# A helical minibinder against a MerR-type domain

The target was a bacterial protein containing a MerR-type helix-turn-helix domain, and its partner was a 91-residue minibinder.

Target sequence: MQRSQAAQENIEGVYIISVAARILEMHPQTLRKYERVGLVRPSRTVGMLRLYSEEDVARLRLIKHLVGDLGLNLAGVQLALGLFNRLVQMKARVRTLKGDELKHSLSGSIDDMLELLHARLR

Starting binder: MELEKELEMIFNLFNLAYELLGDFDKDELKHAVEAFAKRYIKNEDDYEEVQSEVKKLGKKYKKIGNKILEKLVDLAEGYLNEYWEKYKKSQ

Modelled complex:
């Protein structure tokens, strides 16, 4: 039982690809594809095992929703995740910044999102 | 010491897979063992040291009575032997 407890503490919330694939109801090759195209970056052991964190699993669930429910291709998923990341950053900045610093931060974030869409505003 | 800890981490990850899913992927284990062997085994002395550490863990797991960890050790011993036989042929 001691080894089981130590194993649990050392690897809690971290999954090898076969486990992550089963939890997500995805094929392991799909997880490898998403890593290859940069949608997820699992950590690696010394033995080069991919280790998926709980955050990685949550991100993959979102990707699965974007593909499966919204029908986005991988380019669309990449765009949606890019916009999502920017929106989360903006929300955090609105909560913490004021005045000119807030104005510049929001303007910069909006410009970054427009750039992702290949669109520009003055 | 680092060798033993890394091997034990590999075995614990696959034991967790069994606890969660009721099975584990033997090809995934083989790949992990081969990647480990490639890093640590450069000659026969290295191979014997790695096998000695795996055997030591097997005795530890047998004393505790964890049948899945014992099975993982048995598989790893076999995969290490396969790796070493291939390595010698590439000389």

The target's site ran from Ile11 through a loop bearing Val14, Tyr15 and Ile16 into a helix carrying Ser18, Val19 and Arg22. Beside it lay two strands and their connecting loop, spanning Thr45 to Leu51. All structures and binding effects described here were computed, and none was checked by experiment.

Each step mutated the baseline, the best design up to that point. Mutations always refer to the binder.

## Around the target's Ile16 and Leu49

The first step was A32F+Y61E. Ala32, on binder helix 2, rested against target Leu49, while Tyr61, on helix 3, had no lasting target contact. The variant was predicted to bind worse. It could not be placed reliably on the target, perhaps because phenylalanine overfilled the alanine's space, although Y61E may have contributed.

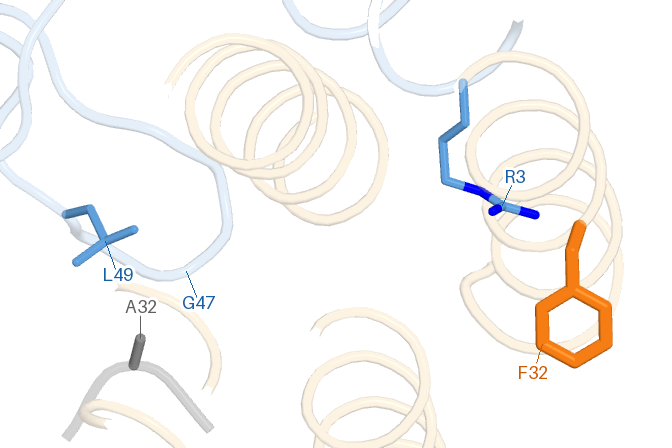
A32F near target Gly47 and Leu49, overlaid on the earlier pose, with the old side chain gray, the new one orange and target residues blue. The close-ups each come from a single predicted structure, whose polar contacts are dashed; the text counts only contacts that most of the models share.

Next came E28Y. Glu28, on helix 2, lay against target Ile16 and hydrogen-bonded to Ser18 and the Ile17 backbone. Predicted binding dropped, and no dependable pose emerged. A carboxylate suits the exposed backbone amides at the start of a helix, and a bulky phenol presumably could not take its place.

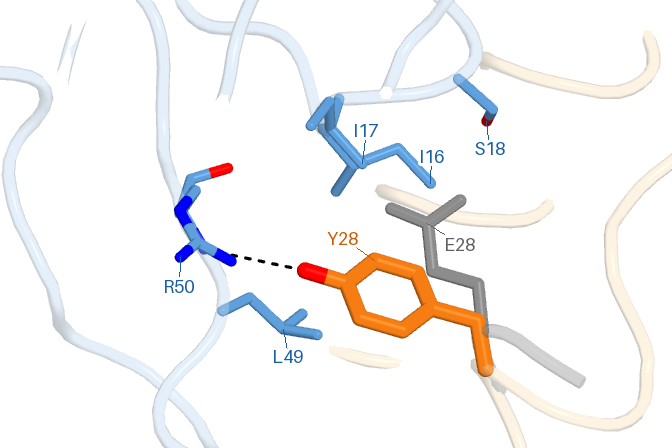
E28Y beside target Ile16, Ile17 and Ser18.

L13K+E28R changed the same glutamate along with Leu13, on helix 1, which nestled among target Ile11, Ile16 and Leu51. In predicted binding, the pair made the binder inferior to the baseline, and its placement was uncertain. Either mutation could have been responsible: one put a charge into a nonpolar patch, and the other replaced a hydrogen-bond acceptor with a donor.

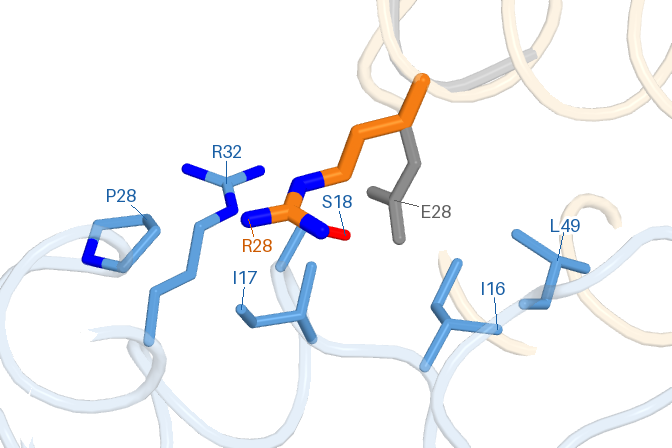
E28R, overlaid on the earlier pose, near target Ile16, Ile17 and Ser18.

## Helix 1 and the Ile11–Ile16 stretch

In L16K+Q51M, the outgoing Leu16 of helix 1 touched target Ile11, and Gln51 of helix 3 had no steady partner on the target. This variant was predicted to bind better, and it became the baseline. Lys16 lay along Ile11 and Tyr15 and hydrogen-bonded to the backbone of Ile11 and Val14. Lysine offers both a greasy stem and an amine for exposed carbonyls, making it the likelier source of the gain. Met51 made no lasting target contact but was never tested alone.

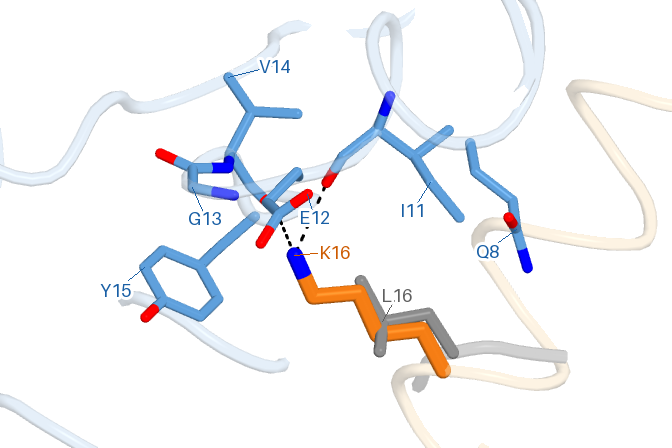
L16K beside target Ile11, Val14 and Tyr15.

L13Q+F36L altered Leu13, in its nonpolar patch, and Phe36, a helix 2 residue without steady target contact. Binding fell sharply in the model. Gln13 kept target Ile16 and Leu51 but lost Ile11, and Leu36 gained no partner. A polar amide probably suited the patch poorly, though F36L might also have disturbed the binder's own packing.

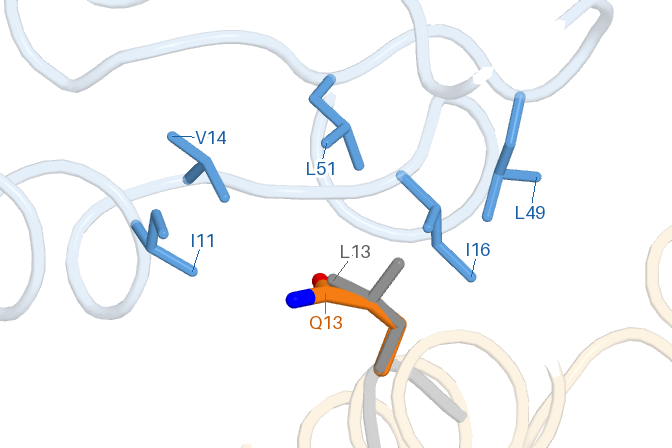
L13Q among target Ile11, Ile16 and Leu51.

F14L shortened Phe14, which reached from helix 1 to target Ile16 and Leu49. It left the binder inferior to the baseline in computed affinity. Leu14 touched only Ile16, suggesting that the ring covered this surface more fully.

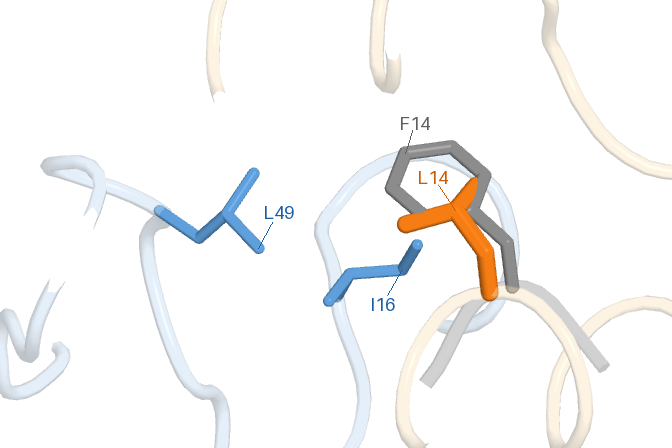
F14L next to target Ile16 and Leu49.

## The Val46 loop and the Val19 helix

E6G+A35T replaced Glu6, which leaned from helix 1 onto target Val46, and Ala35, which grazed Gly47 from helix 2. The variant was expected to bind less well. Gly6 hardly reached Val46, whereas Thr35 pressed against Gly47 and Met48. The added contact did not rescue the pair; glycine may have loosened helix 1, or threonine crowded the target loop.

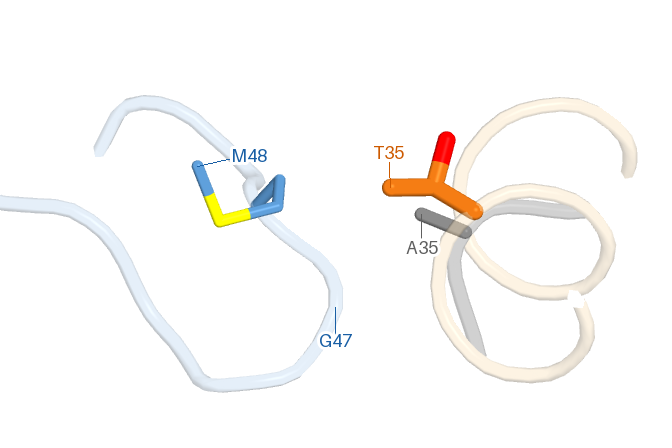
A35T against target Gly47 and Met48.

F14W+A17V enlarged two helix 1 residues: Phe14, on target Ile16 and Leu49, and Ala17, which only brushed Ile16 and Val19. Modeled binding dropped steeply, with no trustworthy pose. The combined bulk may have held the helix off the target, but neither mutation was isolated.

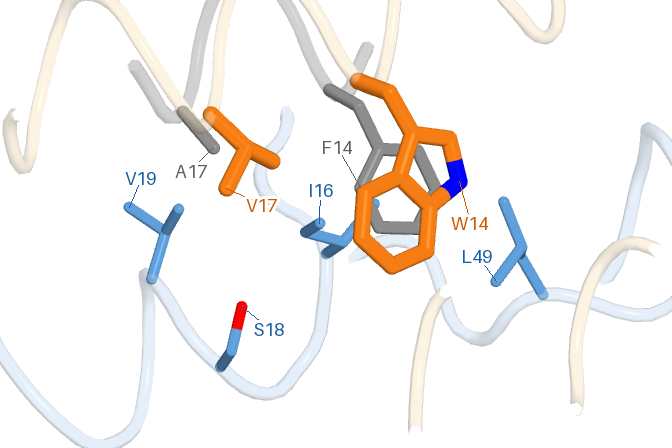
F14W+A17V, overlaid on the earlier pose, near target Ile16, Val19 and Leu49.

L21F+A35G changed Leu21, which lay on target Val19 and Arg22 from helix 1, and Ala35, at the edge of Gly47. The pair was predicted to make a superior binder and was carried forward. Phe21 kept the same partners, and Gly35 still only skimmed Gly47. Elsewhere, binder Glu6 gained hydrogen bonds to Thr45 and the Gly47 backbone, binder Asn12 met Ile11, and binder Leu20 left Tyr15. A flat ring may have suited the valine and arginine, or glycine may have let the loop settle closer.

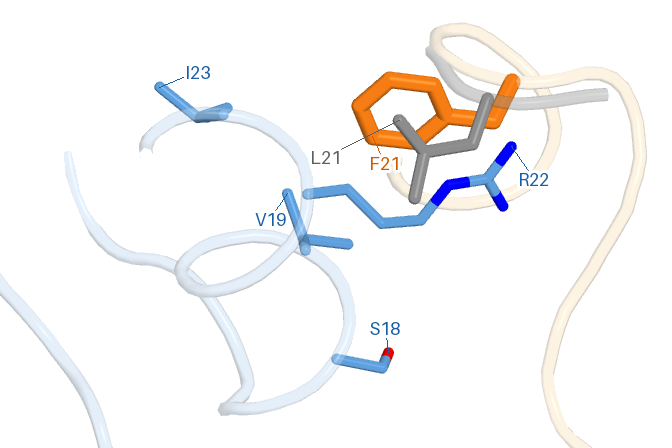
L21F beside target Val19 and Arg22.

E6V+A32S replaced Glu6, now engaged with target Thr45, Val46 and Gly47, and Ala32, on Leu49. The variant was predicted to bind worse. Val6 had no steady target contact, while Ser32 stayed on Leu49. Valine apparently lacked glutamate's reach, and a hydroxyl against leucine may have added to the cost.

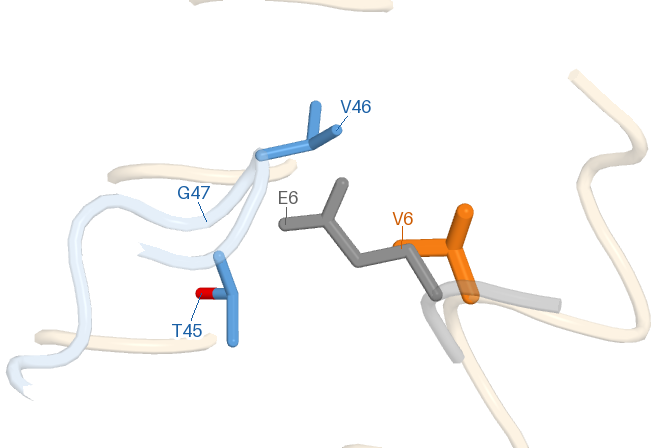
E6V near target Thr45, Val46 and Gly47.

## The center of the site

F14L+E28V involved Phe14, which in this baseline touched only target Ile16, and Glu28, which touched Ile16 and hydrogen-bonded to Ile17 and Ser18. Predicted binding fell heavily, and the pose became unreliable. F14L alone had cost less on an earlier baseline, so losing the carboxylate probably deepened the damage.

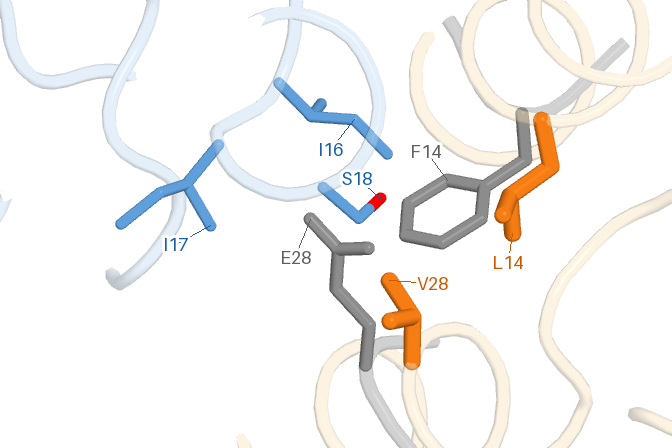
F14L+E28V near target Ile16, Ile17 and Ser18.

In M9A+L13Q, Met9 of helix 1 had covered target Thr45, and Leu13 had met Ile11, Val14, Ile16 and Leu51. In modeled binding, these mutations made the binder far inferior to the baseline. Ala9 fell short of the target, and Gln13 kept only Ile16 and Leu51. Binder Glu6 also lost its hydrogen bonds, and binder Asn12 its contact with Ile11. L13Q had now appeared in two large losses, which implicated it without isolating it.

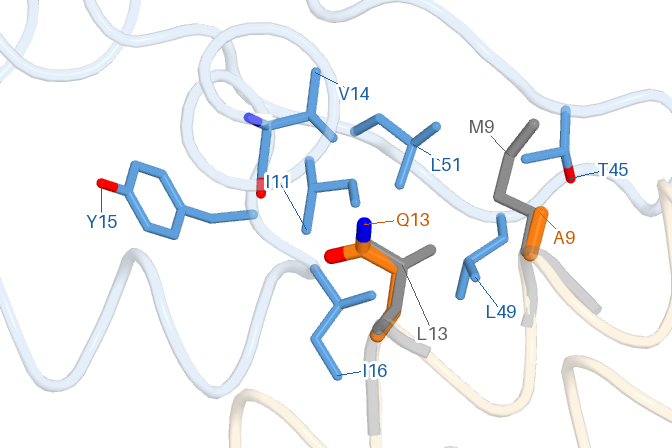
M9A+L13Q near target Ile11, Val14, Ile16, Thr45 and Leu51.

## The Val46 and Ile11 flanks

E19K+R39N changed Glu19, on helix 1 without a steady target partner, and Arg39, which lay on target Val46 from helix 2. The variant was expected to bind about equally well, and the baseline stayed. Lys19 found no partner, Asn39 still touched Val46, and binder Glu6 lost its bond to Thr45. Position 39 apparently did not need a positive charge.

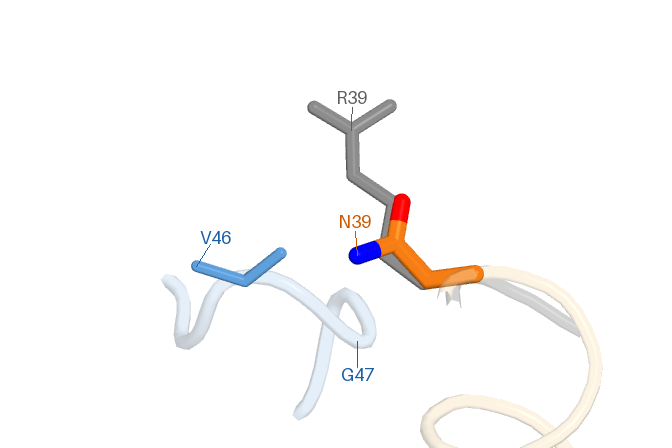
R39N beside target Val46 and Gly47.

N12R lengthened Asn12, a helix 1 residue touching target Ala7 and Ile11. Binding held steady in the model, and the mutation was not kept. Arg12 retained only Ala7, while binder Arg39 gained a hydrogen bond to the Val46 backbone. These small changes may have offset each other.

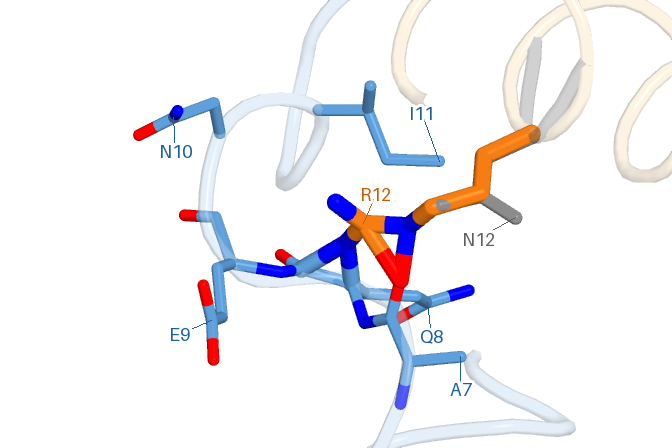
N12R near target Ala7 and Ile11.

R39Y put a ring in place of the arginine lying on target Val46. In computed affinity, the variant was superior to the baseline, which it replaced. Tyr39 also lay on Val46, and an aromatic face plausibly covered the valine better. Binder Glu6 lost its hydrogen bonds to Thr45 and Gly47, so those appeared dispensable.

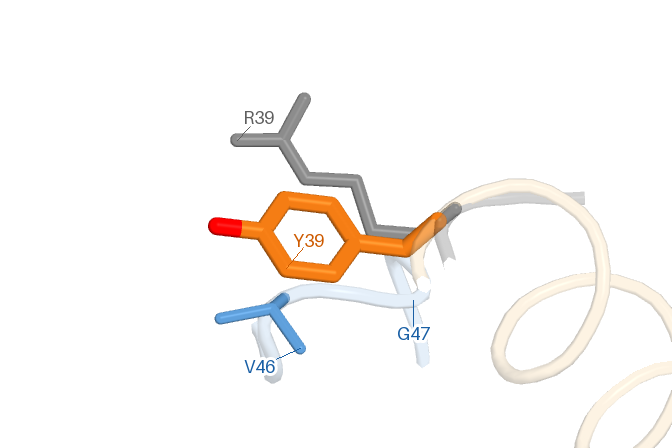
R39Y beside target Val46 and Gly47.

L13I exchanged Leu13, amid target Ile11, Val14, Ile16 and Leu51, for its isomer. The variant was predicted to bind more weakly. Ile13 kept the first three partners but lost Leu51. With size and hydrophobicity essentially unchanged, branching nearer the backbone was the likely cause.

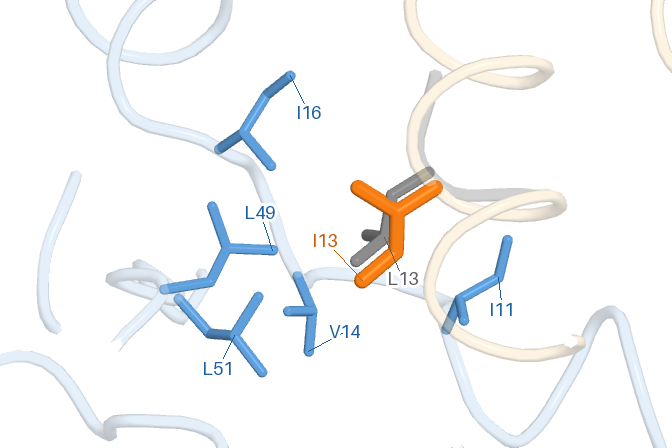
L13I among target Ile11, Val14, Ile16 and Leu51.

K16I+K60W replaced Lys16, with its two backbone bonds and its packing on target Ile11 and Tyr15, and Lys60, on helix 3 without steady target contact. Predicted binding dropped. Ile16 of the binder touched only Ile11, much as the original leucine had, and Trp60 gained no partner. This supported a role for the lysine's amine, although K60W may have shared the blame.

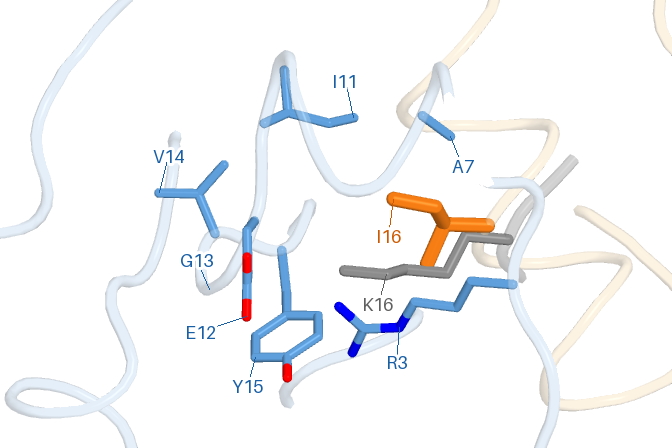
K16I near target Ile11, Val14 and Tyr15.

## The interface as a whole

The best design carried L16K+L21F+A35G+R39Y+Q51M. It had a confidently modeled interface and was predicted to bind far better than the starting binder.

Final binder: MELEKELEMIFNLFNKAYELFGDFDKDELKHAVEGFAKYYIKNEDDYEEVMSEVKKLGKKYKKIGNKILEKLVDLAEGYLNEYWEKYKKSQ

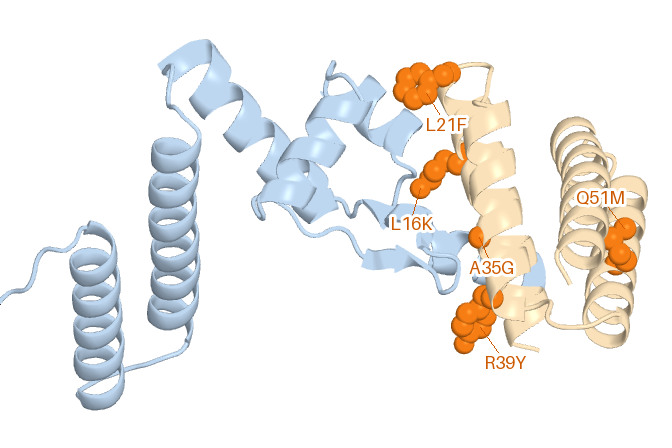
The final complex, with the target pale blue, the binder pale orange and the side chains that differ from the start as orange spheres.

The predictions favored a nonpolar center held between polar anchors. Binder Leu13 fitted among target Ile11, Val14, Ile16 and Leu51, with Phe14 alongside on Ile16 and a small Ala32 on Leu49. The anchors were binder Glu28, accepting hydrogen bonds from Ser18 and the Ile17 backbone, and binder Lys16, donating them to the backbone of Ile11 and Val14.

At the edges, the models preferred an aromatic Tyr39 on target Val46, which binder Glu6 and Tyr40 also touched. Binder Phe21, introduced together with Gly35, covered Val19 and Arg22, and binder Asp23 formed a salt bridge with that arginine. Binder Met9 lay on Thr45, while positions 12 and 19 appeared tolerant.

The predictions disfavored polar or β-branched residues at binder position 13, replacing Phe14 or Glu28, and a purely aliphatic residue at 16. On the less direct evidence of paired mutations, they also argued against added bulk at 17 and 32 and shorter side chains at 6 and 9.